Engineer: The target is the copper chaperone CopZ from an unclassified Desulfotomaculum: MKKETIKISGMSCAACAARIEKKLNSLDGIRKASVNLTTEKANIAYQPGRVKVEEMISAIQTLGYSAENIGEIDNGRQIEQKELEIKVLRLLLLFSPA

The starting antibody Fv, numbered sequentially along its heavy (H:) and light (L:) chains, is: VH: QVQLQHSGGGLEQPGGSLRISCAASGFIFDLYSMSWVRQAPGKGLQWVSTINAGNGRTHYADSVRGRFTVSRDTSKNMVYLQMNSLRVEDTALYYCVKGLDTDDFWGQGTLVTVSS VL: DIQMTQSPATLSVSPGETVTLSCRASQSVFSFLAWYRHKAGQAPMILVSGASTRASGAPARFSGSGYGTEFTLTITSLQSEDFAVYYCLQAYGGKGTFGQGTKVEVK

A model of the two together, with the target as the first chain:
Amino acid sequence: MKKETIKISGMSCAACAARIEKKLNSLDGIRKASVNLTTEKANIAYQPGRVKVEEMISAIQTLGYSAENIGEIDNGRQIEQKELEIKVLRLLLLFSPA
Amino acid sequence: QVQLQHSGGGLEQPGGSLRISCAASGFIFDLYSMSWVRQAPGKGLQWVSTINAGNGRTHYADSVRGRFTVSRDTSKNMVYLQMNSLRVEDTALYYCVKGLDTDDFWGQGTLVTVSS
Amino acid sequence: DIQMTQSPATLSVSPGETVTLSCRASQSVFSFLAWYRHKAGQAPMILVSGASTRASGAPARFSGSGYGTEFTLTITSLQSEDFAVYYCLQAYGGKGTFGQGTKVEVK
């Protein structure tokens, strides 16, 4: 289970957000997609082995809106940072004086 | 009920200009992308241009980029295709399409003929 | 730049037969593939969107399948109105490319 945030440009009303939300939730591998008109973002929970972010972006583009993946890059950096922190902690524990 | 009414087709010479139009009704106009698709005599369908929902961003096939301009008037529910620097290969029946590949509706088309 | 190749180019069949039409993309378009029927003198009609979702108003005898680069449209029990030209459309990225078409004609 992975989460993604996509910025959507061109939404002007609740009907726009609802169309995009319905389209995203129709994709195989999407657990839940929520589209917020005020923040201009889609928040998507999905199975990364069944659906790709490119598919999410293309679904939005097919409806006639612009889409940019911001959240995957940020999440990837956070995951990499946490993994590095864990590795450093393990090394410190291995070399700690007893 | 969705309706798309074409106008503005005709005969033009190579190098000339023509504007074709599509009048839309029966749906919330700026909620959907609008596309132009053409079919040359004896040929298949070819996507030409799209104007996005909401923000009105435009997209063009490489064969028409720089020569054609898609636009709209949301107060009149009109879509336009301004065709400049016309070539013989632009001869086709031009369809106005609501939502291409999503909630499709196609107009009847208008004929554009480019000939010396 | 995505090229769409349809096969066969022409198909000669009798009413009531079941047929399968093919569409191949030059690169993955995931599920962003639509099928259209185009009868002479009429505007094209969408039959399937999203590779496998039958469009509203499309007869139940039409079904689509595929993902990535390989797609099929199956028409069970052909009717008289089904003798027409069929097009696939890739819509990946919000831009379109049509295949060259498959003509289905009476035997």

Analyst: Every structure and binding outcome here is a computed prediction, not a measurement.

Engineer: If leucine in place of L:Phe32 and arginine in place of L:Ala91 were adopted, would they be worth keeping?

Analyst: Yes, predicted binding improves, making this the running best. In CDR-L1, leucine keeps phenylalanine's contact with the target's helical Ser58 and Ala59 but leaves Glu55, which gains a hydrogen bond from L:Ser31. In CDR-L3, arginine lies against Thr62, where alanine offered a backbone hydrogen bond. L:Tyr92 also gains a hydrogen bond to Glu54. Neither mutation can take sole credit.

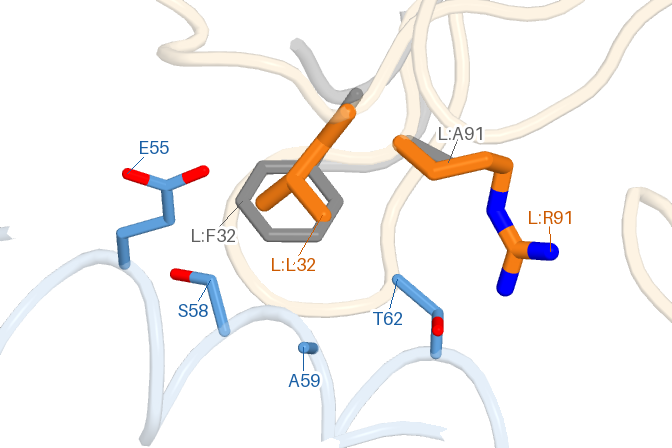
Leucine at L:32 and arginine at L:91 near Glu55, Ser58, Ala59 and Thr62, with old side chains gray, new ones orange and target residues blue. Each close-up shows one of several predicted models, with close polar atoms joined by dashes; a bond that most other predictions lack is treated as absent in the text.

Engineer: Is binding preserved, improved or reduced with tryptophan in place of H:Ala53 and leucine in place of L:Gly93?

Analyst: Reduced, in the prediction. The CDR-H2 alanine touches the target's Tyr65 and bonds backbone to backbone with Gly64. Tryptophan makes no lasting contact, and neighboring hydrogen bonds rearrange, suggesting it is too bulky. Leucine keeps glycine's backbone bond to Ser58, though it may share the blame.

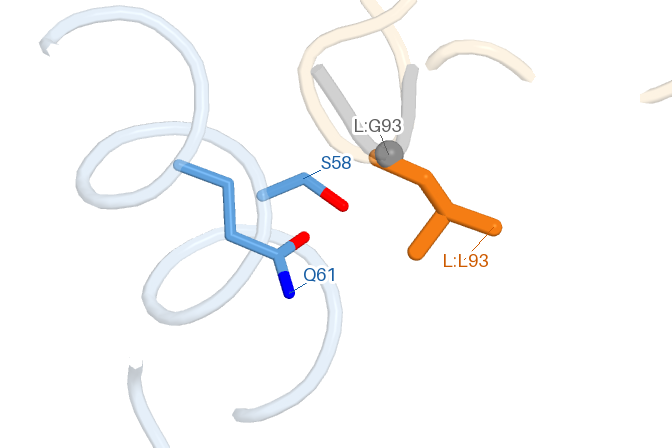
Leucine in place of L:Gly93, near Ser58 and Gln61.

Engineer: What is your verdict on proline in place of H:Ser33 and aspartate in place of H:Gly56?

Analyst: A predicted help, and both join the running best. The CDR-H1 serine only grazes the target, whereas proline's nonpolar ring settles against Leu63 and Gly64 at the helix end. H:Asn55 also reaches Gly10, and H:Asp101 reaches Thr62. Position H:56 has no stable contact either way, so proline is the likelier contributor, though it is not tested alone.

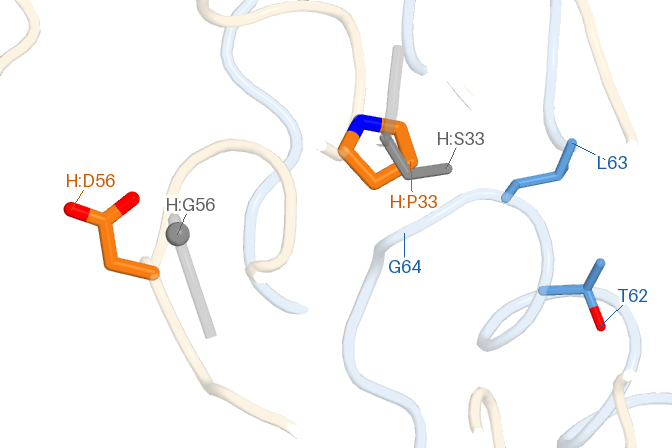
Proline at H:33 and aspartate at H:56, with Thr62, Leu63 and Gly64.

Engineer: Is glutamate in place of H:Thr102, with serine in place of L:Arg91, an improvement or a regression?

Analyst: A large predicted regression. In CDR-H3, glutamate keeps threonine's contact with Leu63 and forms a salt bridge with Lys23, but the bridge from H:Asp103 to Arg19 disappears. Serine, like arginine, touches and hydrogen-bonds Thr62, but loses the bond to that residue's backbone. This round cannot separate their effects.

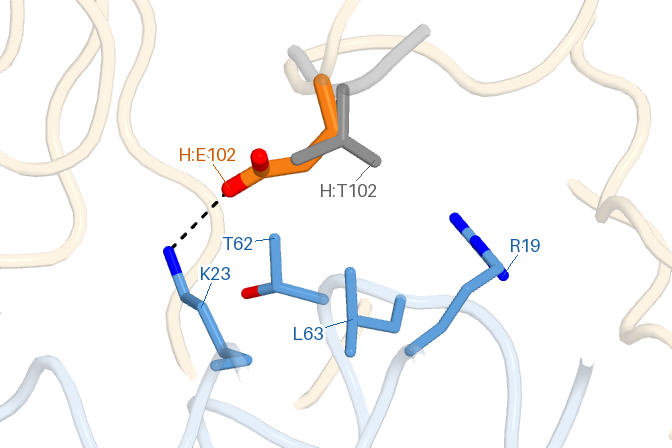
Glutamate in place of H:Thr102, near Arg19, Lys23, Thr62 and Leu63.

Engineer: With only serine in place of L:Arg91, would the running best lose grip?

Analyst: Yes, its modelled grip loosens sharply. Serine again bonds to Thr62 without reaching its backbone, and H:Thr102 loses Leu63. Arginine's length may help support both CDR3 loops against the helix. Serine alone is enough for a large drop, so the previous round says little about glutamate.

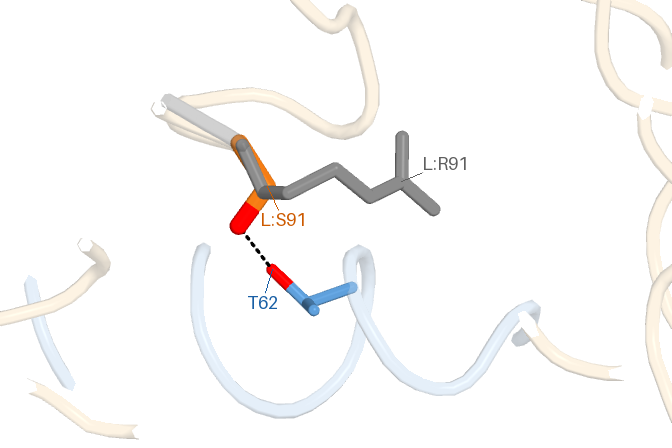
Serine in place of L:Arg91, beside Thr62.

Engineer: How would you describe the impact of histidine in place of L:Leu32?

Analyst: Strongly negative, most likely. Leucine rests against Ser58 and Ala59, while with histidine the prediction finds no reliable binding arrangement. A polar ring may suit this small patch poorly, but there are no trustworthy new contacts to confirm that.

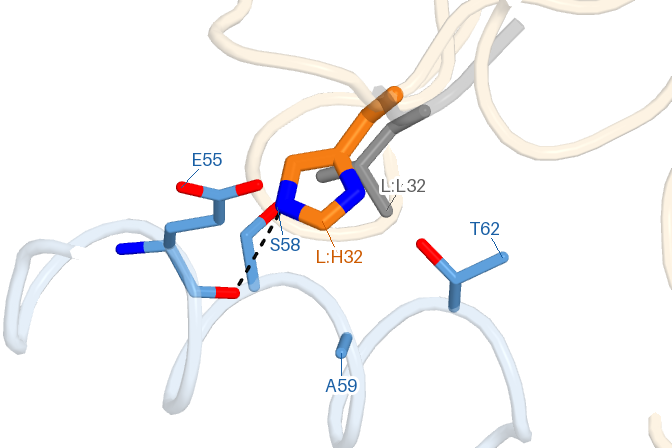
Histidine in place of L:Leu32, near Glu55, Ser58, Ala59 and Thr62.

Engineer: Would glutamine in place of H:Asn52 and phenylalanine in place of L:Leu32 be worth keeping?

Analyst: No, predicted binding declines steeply. Glutamine keeps the CDR-H2 contact with Gly64 and adds a hydrogen bond to Ser66. The restored phenylalanine reaches Leu27 and Glu55 as well as leucine's partners. However, L:Ser31 loses its bond to Glu55, and H:Asp101 and L:Arg91 no longer press against Thr62. Either larger side chain could be displacing its neighbors.

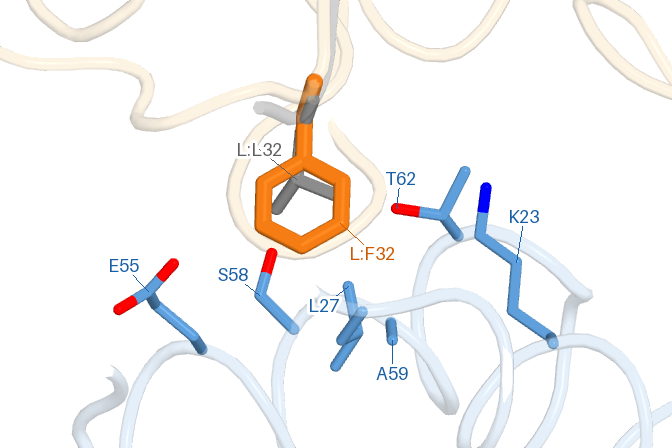
Phenylalanine in place of L:Leu32, with Lys23, Leu27, Glu55, Ser58, Ala59 and Thr62.

Engineer: Is binding preserved, improved or reduced by tryptophan in place of L:Phe30?

Analyst: Greatly reduced, as modelled. This CDR-L1 phenylalanine lies across Lys52, Glu54 and Glu55 at the start of the helix. Tryptophan loses Glu54, while L:Gly93 loses its bond to Ser58 and H:Asn55 leaves Gly10. Such distant losses suggest that the larger ring shifts the whole fit.

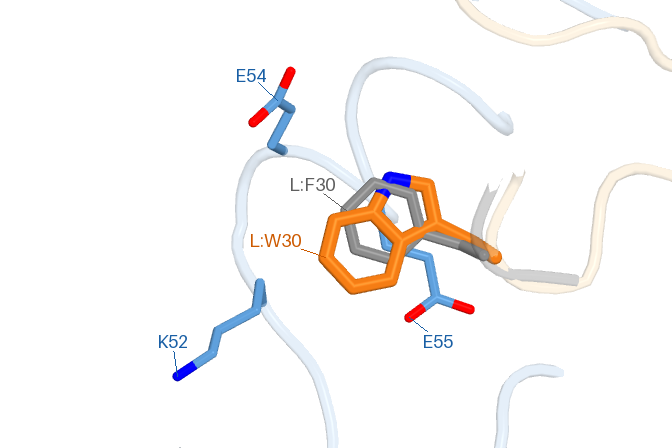
Tryptophan in place of L:Phe30, near Lys52, Glu54 and Glu55.

Engineer: Is histidine in place of H:Thr102 a help, a hindrance or neither?

Analyst: A predicted help, and it enters the running best. Threonine touches only Leu63, whereas histidine also reaches Lys23 and Thr62, hydrogen-bonding the latter. A ring offering both surface and polar atoms seems well suited to bridging these helices. That apparently outweighs losing the backbone bonds from H:Leu31 to Arg19 and L:Arg91 to Thr62, along with H:Asp101's contact.

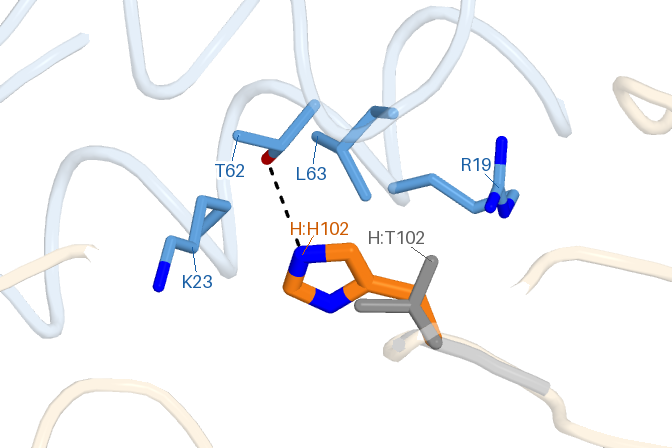
Histidine in place of H:Thr102, near Arg19, Lys23, Thr62 and Leu63.

Engineer: Is arginine in place of H:Pro33, with isoleucine in place of L:Phe30, an improvement or a regression?

Analyst: A severe predicted regression, with no dependable placement on the target. Arginine puts a long, charged chain where proline meets Leu63 and Gly64, and isoleucine removes the flat ring over Lys52, Glu54 and Glu55. Either could be responsible.

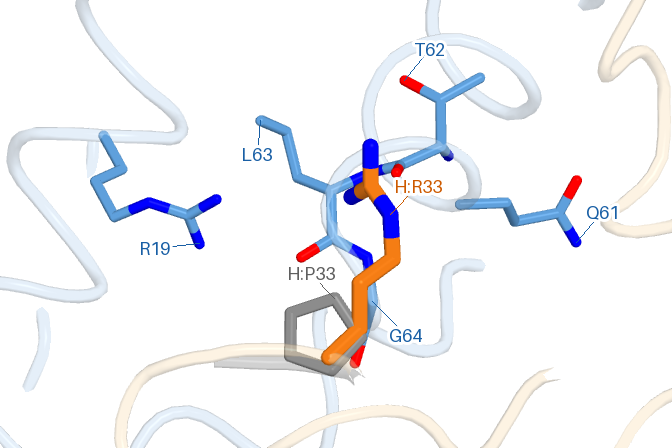
Arginine in place of H:Pro33, laid onto the earlier design's pose near Arg19, Gln61, Thr62, Leu63 and Gly64.

Engineer: Would arginine in place of L:Tyr92 loosen the grip?

Analyst: No, the predicted grip stays about the same, so the running best keeps tyrosine. That CDR-L3 residue touches Ser58 and hydrogen-bonds Glu54. Arginine merely brushes Ser58 and forms no salt bridge, and L:Phe30 loses Lys52. The contacts do not explain why this costs so little.

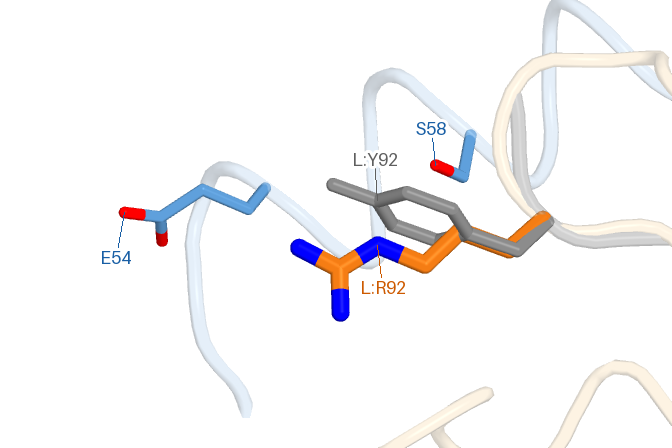
Arginine in place of L:Tyr92, near Glu54 and Ser58.

Engineer: What is the impact of arginine in place of H:Tyr32 and aspartate in place of L:Gly93?

Analyst: Very negative, most likely, as no credible complex emerges. The CDR-H1 tyrosine lies against the target's Arg19, where another arginine could be repelled. Aspartate adds bulk and charge where glycine's backbone bonds to Ser58. Both explanations remain untested individually.

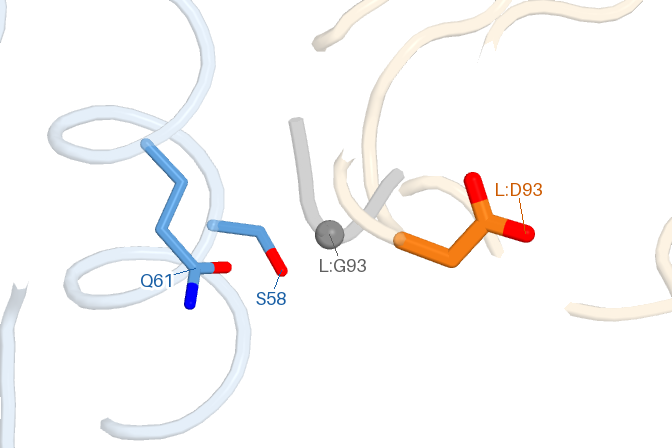
Aspartate in place of L:Gly93, laid onto the earlier design's pose near Ser58 and Gln61.

Engineer: Would glutamine in place of H:Pro33 and tyrosine in place of L:Leu32 be worth adopting?

Analyst: No, predicted binding declines greatly, and the antibody's position becomes uncertain. Compact nonpolar residues, proline against Leu63 and Gly64 and leucine against Ser58 and Ala59, give way to larger, more polar ones. Crowding is plausible at either site.

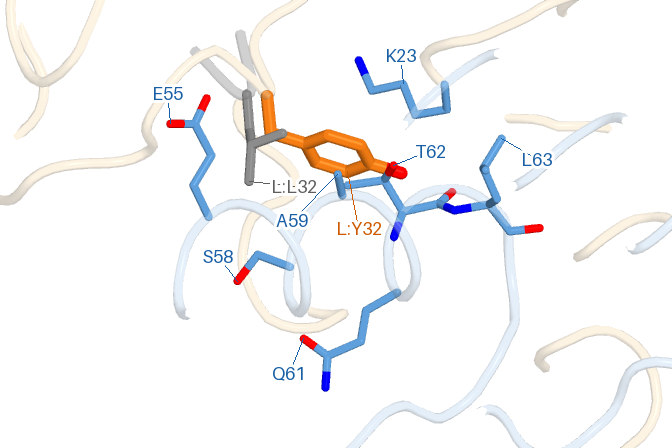
Tyrosine in place of L:Leu32, laid onto the earlier design's pose near Lys23, Glu55, Ser58, Ala59, Gln61, Thr62 and Leu63.

Engineer: Is binding preserved, improved or reduced with glutamate in place of H:Asn52 and tryptophan in place of L:Tyr92?

Analyst: Much reduced, by prediction. Glutamate keeps Gly64, adds Tyr65 and hydrogen-bonds Ser66, as H:Arg57 now does too. Tryptophan still touches Glu54 and Ser58 but lacks tyrosine's hydrogen bond. The contacts hardly explain so large a fall, although holding a charge against the loop may be costly.

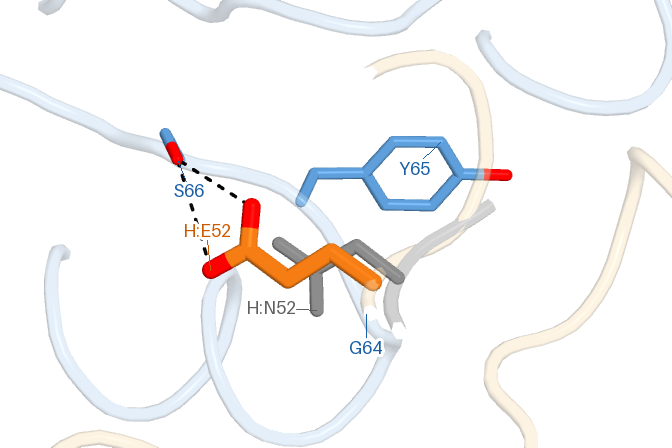
Glutamate in place of H:Asn52, near Gly64, Tyr65 and Ser66.

Engineer: What is your verdict on glutamate in place of L:Gly50?

Analyst: A major hindrance, as computed. The CDR-L2 glycine scarcely meets Lys23, while glutamate forms a salt bridge with it. L:Arg91 regains hydrogen bonds to Thr62, but H:His102 loses its hold on that residue and L:Phe30 loses Lys52. The new charge pair seems to disturb a better arrangement nearby.

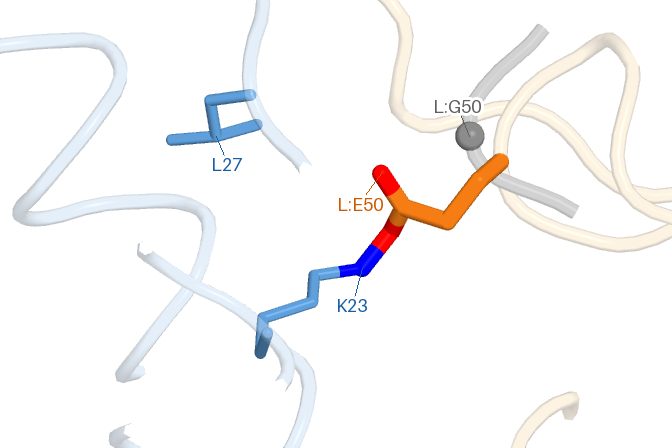
Glutamate in place of L:Gly50, near Lys23 and Leu27.

Engineer: Is tryptophan in place of L:Tyr92, with glutamate in place of L:Gly93, an improvement or a regression?

Analyst: A predicted regression. Tryptophan again keeps the contacts with Glu54 and Ser58 without the hydrogen bond. Glutamate retains the backbone bond to Ser58 but brings negative charge toward an already acidic helix, and H:His102 loses its bond to Thr62. Neither mutation is isolated.

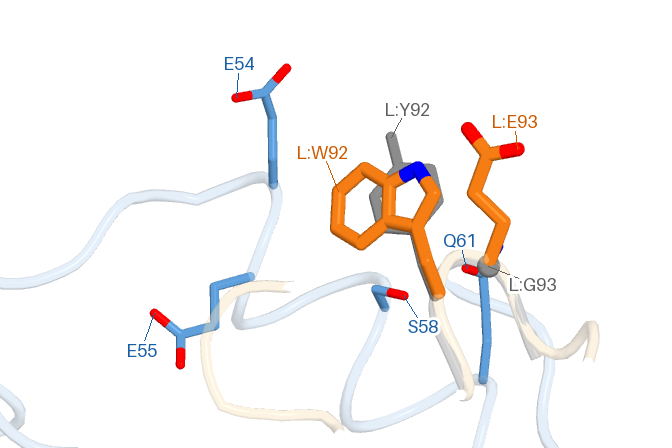
Tryptophan at L:92 and glutamate at L:93, with Glu54, Glu55, Ser58 and Gln61.

Engineer: Would isoleucine in place of H:Asn55 loosen the grip?

Analyst: No, the expected grip barely changes, and asparagine stays. Both residues touch Gly10 from CDR-H2, although H:Leu31 loses Ala15 in the variant. This spot appears to accept polar and nonpolar side chains alike.

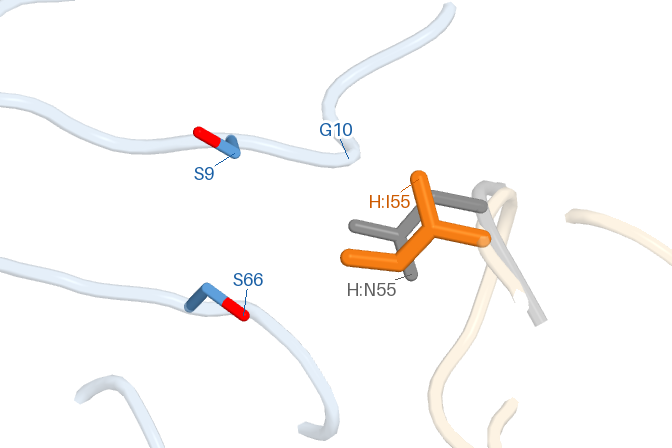
Isoleucine in place of H:Asn55, near Ser9, Gly10 and Ser66.

Engineer: Which design is best overall?

Analyst: The one carrying H:Pro33, H:Asp56, H:His102, L:Leu32 and L:Arg91. It has a confidently modelled interface and is predicted to bind far better than the start: VH: QVQLQHSGGGLEQPGGSLRISCAASGFIFDLYPMSWVRQAPGKGLQWVSTINAGNDRTHYADSVRGRFTVSRDTSKNMVYLQMNSLRVEDTALYYCVKGLDHDDFWGQGTLVTVSS VL: DIQMTQSPATLSVSPGETVTLSCRASQSVFSLLAWYRHKAGQAPMILVSGASTRASGAPARFSGSGYGTEFTLTITSLQSEDFAVYYCLQRYGGKGTFGQGTKVEVK

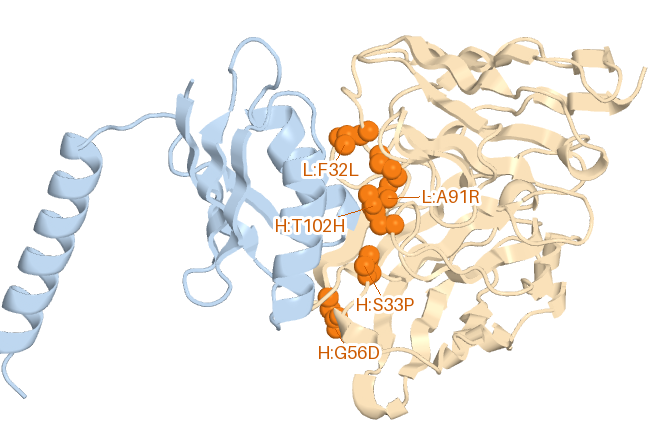
The final complex, with the target pale blue, the binder pale orange and side chains that differ from the start as orange spheres.

Engineer: What does this target want from a binder?

Analyst: The predictions favor a close fit along the helix from Glu54 to Leu63 and the loop after it. Single mutations give the firmest guidance: phenylalanine at L:30 over the helix's start, compact nonpolar leucine at L:32 against Ser58 and Ala59, long arginine at L:91 beside Thr62, histidine at H:102 spanning Lys23, Thr62 and Leu63, and glycine at L:50.

Paired mutations suggest, less firmly, keeping small residues at H:Pro33, H:Asn52 and H:Ala53 around Gly64, glycine at L:93, and H:Tyr32 against Arg19. The favored design also retains the salt bridge from H:Asp103 to Arg19 and hydrogen bonds from L:Ser31 and L:Tyr67 to Glu55. There appears to be some freedom at H:55 and L:92.

The predictions argue against bulkier rings at L:30, rings at L:32, shortening L:91 to serine, and adding salt bridges or hydrogen bonds that cost the surrounding fit.